# Fitting a nanobody to a charged helical surface

How do you bind a surface that water already serves so well? The site on this target, a bacterial DUF892 family protein, is built from helices crowded with glutamates and arginines. A binder that covers these charges takes away some of their water and has to offer something in return: an opposite charge, a hydrogen bond, or close packing along the carbon stems of the side chains.

Target sequence: MHDRHREHGPEKSAEAVSGIVKLRKMAEHWISHNEEHARAYRLWASRAREAGCEEPGEILEEIASEIAEQNERFMKIIHIIDSADRAD

Our binder is a nanobody of 116 residues, numbered sequentially along the chain and not by an antibody scheme.

Starting sequence: QVQLVESGGGLVQPGGRLRLSCAASGFYFSIYSMQWYRQSPGTERELVAAINRFGDKADYGDSVKGRFTISRDNAKTTVYLEMNSLKPEDTATYYCSADVGSKQYWGRGTQVTVSS

All structures and outcomes here come from computer prediction, with nothing measured at the bench. Each mutant is built from the template, the best design so far, and compared with it.

## The CDR2 loop and its surroundings

The first mutant combines F54->L in CDR2 with V100->I in CDR3, and the predicted effect is positive. Binder F54 only grazes target E28 and S32, and the smaller leucine keeps no lasting contact. At position 100, valine and isoleucine both just brush target E72. Salt bridges from binder R53 to target E35 and from binder K57 to target E36 also disappear. These contacts do not explain the gain, and we cannot credit either mutation separately. Both enter the template.

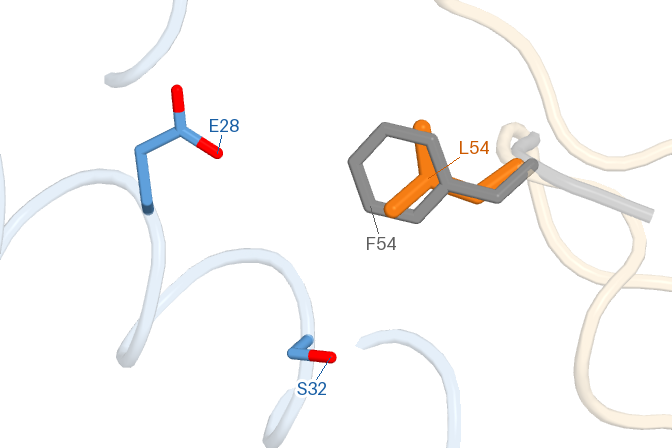
The F54->L mutation near target E28 and S32, with the old side chain in gray, the new one in orange and target residues in blue. Only one of the repeated predictions is pictured each time, with dashes for its possible hydrogen bonds; the text follows the consensus of the predictions, so the two can differ.

Next door, R53->N has a strongly negative predicted effect. Binder R53 forms a salt bridge with target E28, lies against I31, E35 and M75, and hydrogen-bonds to E35 through its backbone. With asparagine, the nanobody cannot be placed reliably at all. Arginine offers a long stem for packing and a positive tip for pairing, and the short, neutral amide probably replaces neither. We keep R53.

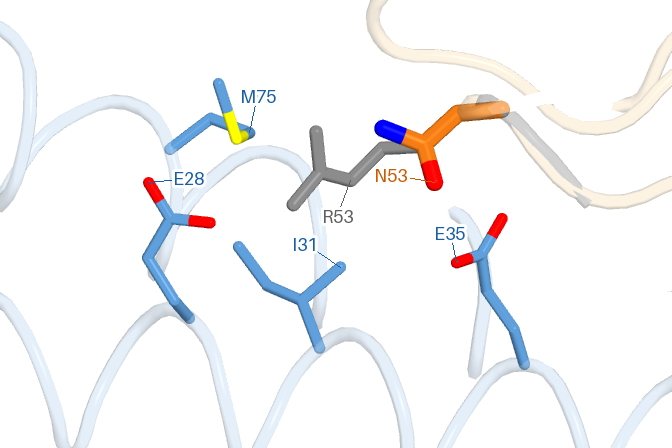
R53->N laid onto the template's pose, with target E28, I31, E35 and M75.

## CDR1 and CDR2 along the E35 helix

For Q35->L in CDR1, the predicted effect is neutral. Binder Q35 rests against target R42, and leucine does the same, while binder Y37 loses its hydrogen bond to target E61. The amide seems dispensable, but a nonpolar side chain of similar size brings no advantage. The template stays as it is.

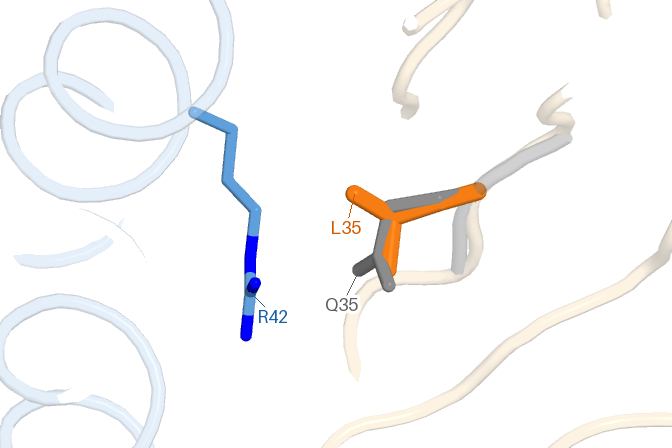
Q35->L beside target R42.

Making Y32->D and S33->A together gives a large negative predicted effect. Binder Y32 both packs against target E72 and hydrogen-bonds to it, whereas aspartate puts a negative charge near that glutamate. Binder S33 hydrogen-bonds to target E35, which alanine's methyl group cannot do. The binder's K57 regains its salt bridge to target E36, but the pair is still discarded. Either mutation could be costly, and this mutant does not separate them.

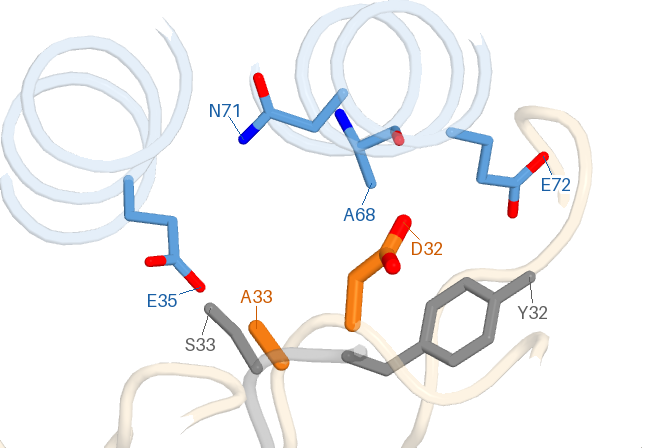
Y32->D and S33->A, with target E35, A68, N71 and E72.

Back in CDR2, the predicted effect of L54->Y is strongly negative. Leucine has no stable partner on the target, while tyrosine hydrogen-bonds to target E28, and the bridge from binder K57 to target E36 returns here too. The contacts leave this loss unexplained, a reminder that an added hydrogen bond need not improve a design. Leucine stays.

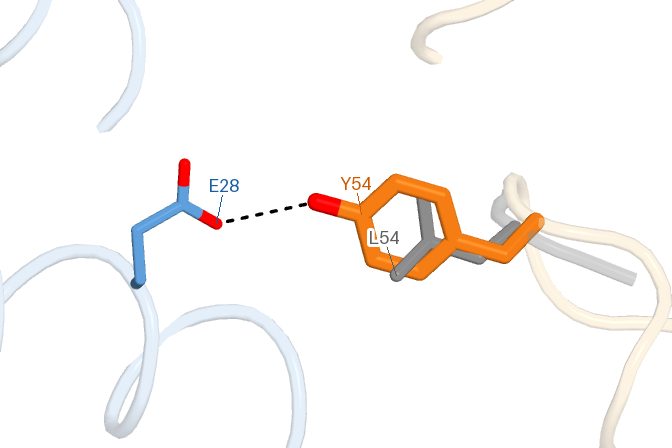
L54->Y next to target E28.

The double mutant S33->Y with D59->Y also has a large negative predicted effect. In the template, binder S33 bonds to target E35, and binder D59 lies against target R39 and pairs with its charge. The mutant has no dependable binding pose. Two bulky rings may crowd the interface, and the salt bridge is no longer possible, but we cannot apportion the blame. Neither mutation is kept.

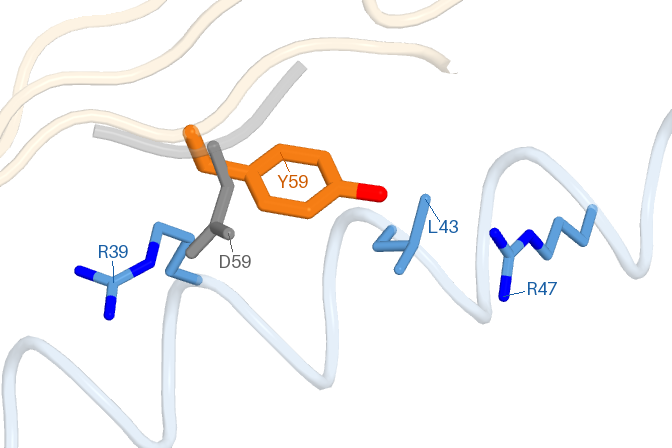
D59->Y with target R39, L43 and R47.

With N52->E, the predicted effect is sharply negative. Binder N52 sits against target E35. Glutamate retains that packing, adds packing and a salt bridge with target R39, and hydrogen-bonds to the backbone of target E36. Elsewhere, binder R53 regains its bridge to E35 and binder A50 loses touch with R39. However, the new carboxylate lies close to that of E35, and repulsion plausibly outweighs the additions. On a surface of mixed charge, check every neighbour of a new charge. The template retains N52.

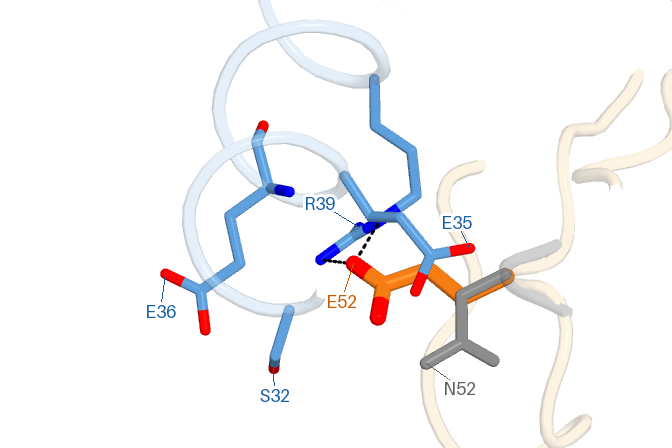
N52->E among target S32, E35, E36 and R39.

## The E69 and E72 patch and the arginine face

In CDR3, S102->L leaves predicted binding essentially unchanged. Binder S102 touches target E69 and hydrogen-bonds to it. Leucine gives up that bond and leans on both E66 and E69. Packing appears to compensate for the lost polar contact, and with no net gain we keep serine.

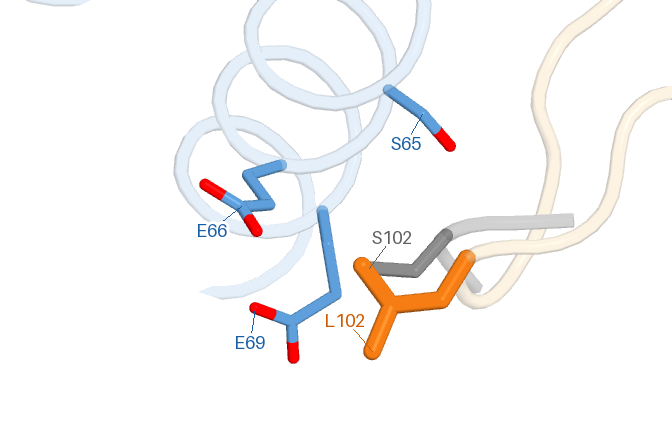
S102->L near target S65, E66 and E69.

The predicted effect of A50->Y in CDR2 is neutral as well. Binder A50 contacts target R39, while tyrosine spreads over A38, R39 and R42. Binder Y37 and Q104 gain hydrogen bonds to R42, and binder K57 pairs with target E36. In exchange, binder Q35 loses its contact with R42, and the hydrogen bonds from binder Y37 to target E61 and binder S102 to target E69 vanish. The ring seems to redistribute contacts without improving the fit, and it is not carried forward.

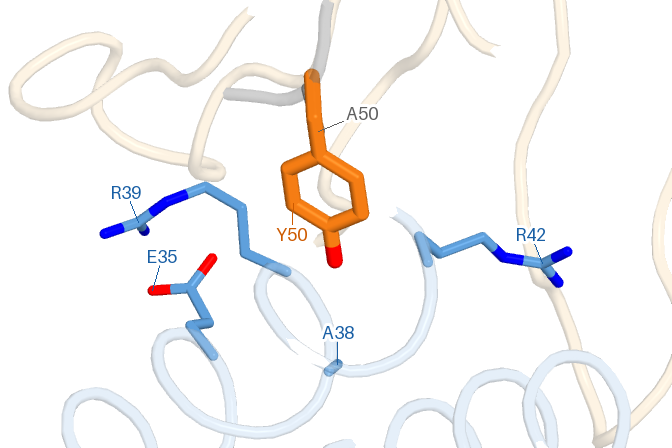
A50->Y with target E35, A38, R39 and R42.

Y32->N, made alone, has a negative predicted effect. Where binder Y32 supplies packing and a hydrogen bond to target E72, asparagine hardly reaches it. No charge is introduced, so tyrosine's length and ring apparently matter in their own right. Y32 remains.

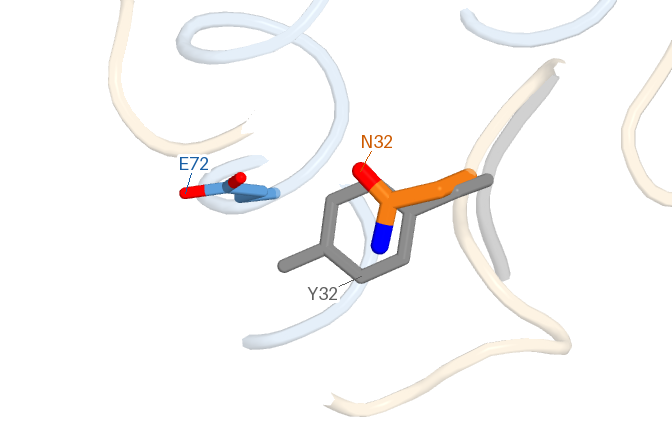
Y32->N beside target E72.

For S33->K, the predicted effect is strongly negative. Binder S33 hydrogen-bonds to target E35, and lysine could in principle form a salt bridge there, yet no credible complex emerges. The long cation may lack room, or may come too near target R39 and R42. Together with the alanine and tyrosine mutants, this suggests a position suited to a small hydrogen-bonding group. Serine is retained.

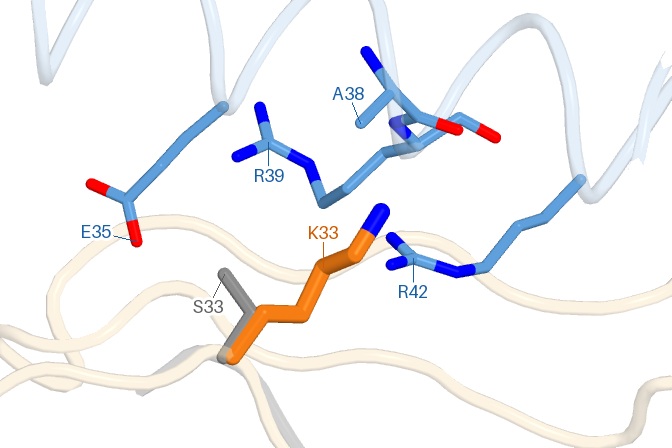
S33->K superimposed on the template's pose, with target E35, A38, R39 and R42.

## Around target R42 and its neighbours

Pairing Y32->D with D99->S produces a large negative predicted effect. Binder Y32 normally engages target E72. Binder D99, in CDR3, forms a salt bridge with target R42 and both touches and hydrogen-bonds to target S65. The mutant's placement is too uncertain to read contacts from. It likely suffers from an acid facing E72, from R42 losing its counter-charge, or from both. The template is unchanged.

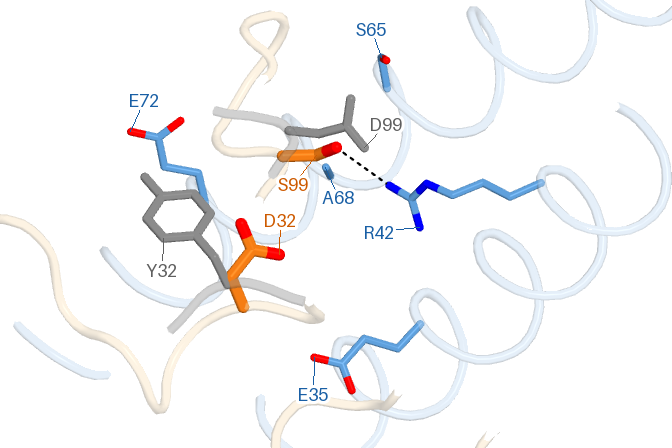
D99->S and Y32->D, with target E35, R42, S65, A68 and E72.

Next come N52->R and D99->R, whose joint predicted effect is severely negative. They replace binder N52, which lies against target E35, and binder D99, the partner of target R42 and S65. Again the prediction settles on no reliable pose. Charge reversal at 99 would set arginine against arginine, and the extra bulk at 52 may be hard to fit, though neither is tested alone. We drop both.

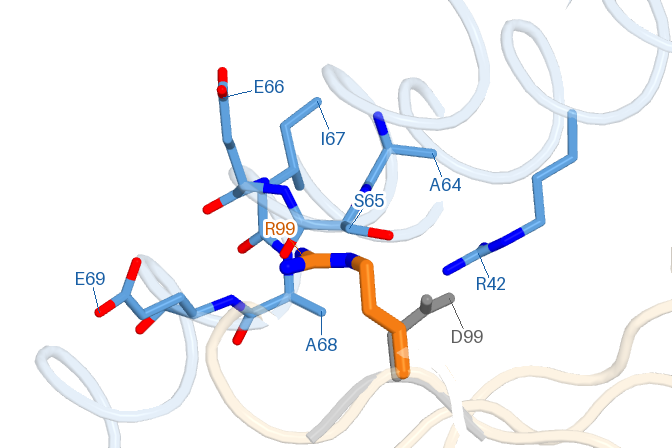
D99->R laid onto the template's pose, with target R42 and the stretch from A64 to E69.

Q35->W has a positive predicted effect. Binder Q35 contacts only target R42, whereas tryptophan covers A38, R39 and R42. Binder Y37 gains a hydrogen bond to R42, and binder L47 loses a backbone hydrogen bond to target S46. A broad aromatic ring suits the methyl group of alanine and the stems of arginines, and can interact favorably with their positive charge. Since leucine made no difference here, the ring's size and aromatic character probably count for more than simply being nonpolar. W35 joins the template.

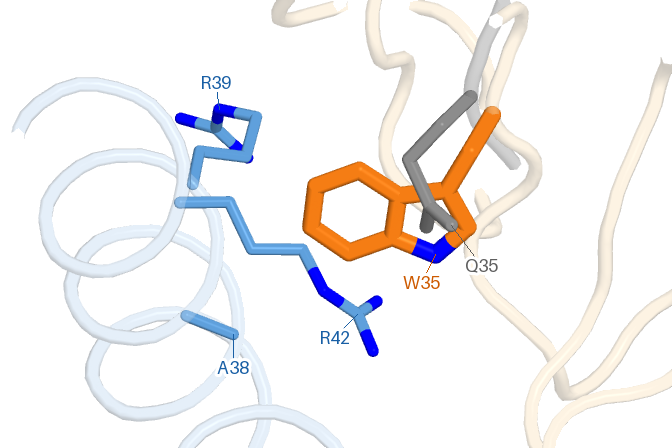
Q35->W against target A38, R39 and R42.

Combining the reversion W35->Q with R53->L gives a strongly negative predicted effect. Binder W35 covers target A38, R39 and R42, while binder R53 bridges to target E28 and holds E35 through packing and a backbone hydrogen bond. The mutant has no trustworthy pose. The previous template docks with Q35 and differs from this mutant only at 53, which points to the loss of arginine. Leucine apparently substitutes no better than asparagine, and we keep W35 and R53.

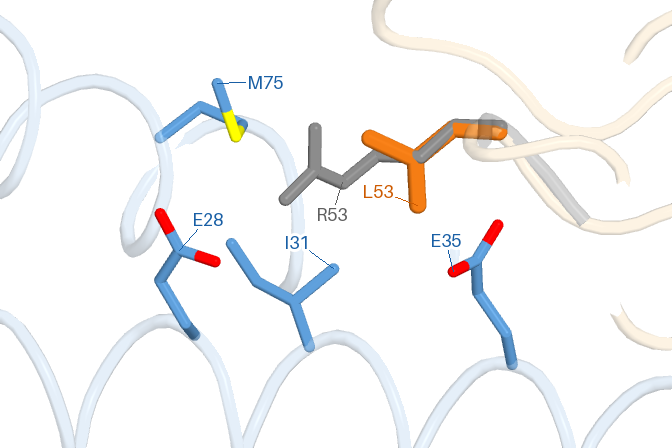
R53->L superimposed on the template's pose, with target E28, I31, E35 and M75.

With D59->P and D99->F, the predicted effect is large and negative. Binder D59 lies against target R39 and L43 and pairs with R39, while binder D99 engages target R42 and S65. Without them, the nanobody finds no convincing position. Both arginines lose an acidic partner, and proline may also distort the backbone, so the cause cannot be narrowed to one mutation. Both aspartates stay.

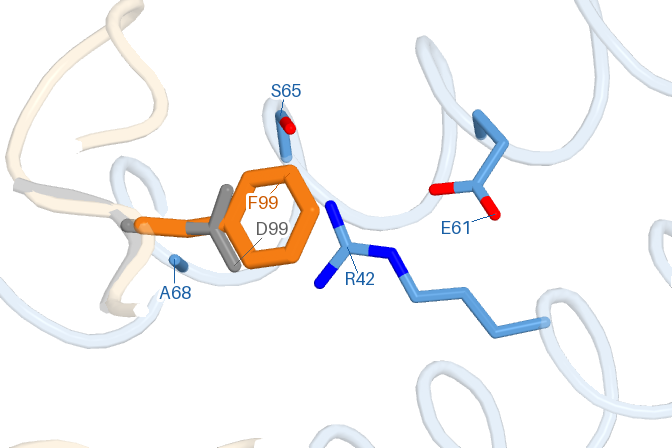
D99->F laid onto the template's pose, with target R42, E61, S65 and A68.

## The whole interface

The best design overall carries Q35->W, F54->L and V100->I. Its predicted binding is far better than that of the starting nanobody, and its interface is modelled with confidence.

Final sequence: QVQLVESGGGLVQPGGRLRLSCAASGFYFSIYSMWWYRQSPGTERELVAAINRLGDKADYGDSVKGRFTISRDNAKTTVYLEMNSLKPEDTATYYCSADIGSKQYWGRGTQVTVSS

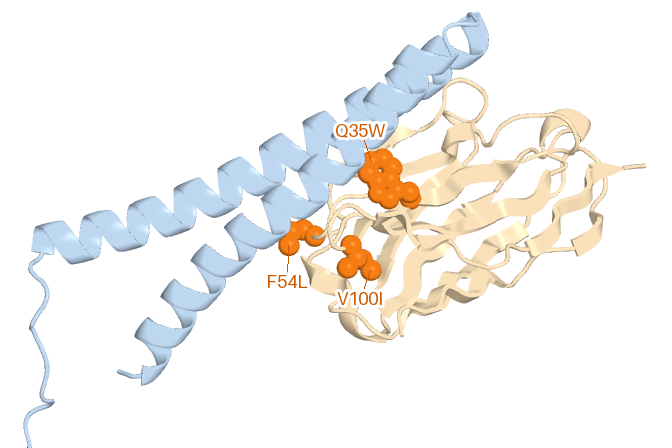
The final complex, with the target in pale blue, the binder in pale orange and the side chains that differ from the start as orange spheres.

What does this target want? The predictions favor a broad aromatic at binder position 35, lying over target A38, R39 and R42. They favor arginine at 53 to reach target E28, tyrosine at 32 against target E72, and small or modest neutral polar side chains, S33 and N52, beside target E35. Aspartates at 59 and 99 appear to anchor target R39 and R42, although they are only ever changed alongside other positions. Binder L54 and I100 are favored as a pair, for reasons the contacts do not reveal, while positions 50 and 102 tolerate the larger residues tried without benefit.

The predictions argue against an acid next to target E35 or E72, a long or bulky side chain at binder 33, tyrosine at 54, and giving up the charge pairs at 53, 59 and 99. On this surface they favor preserving those pairs and adding aromatic packing from position 35 across the target's arginines.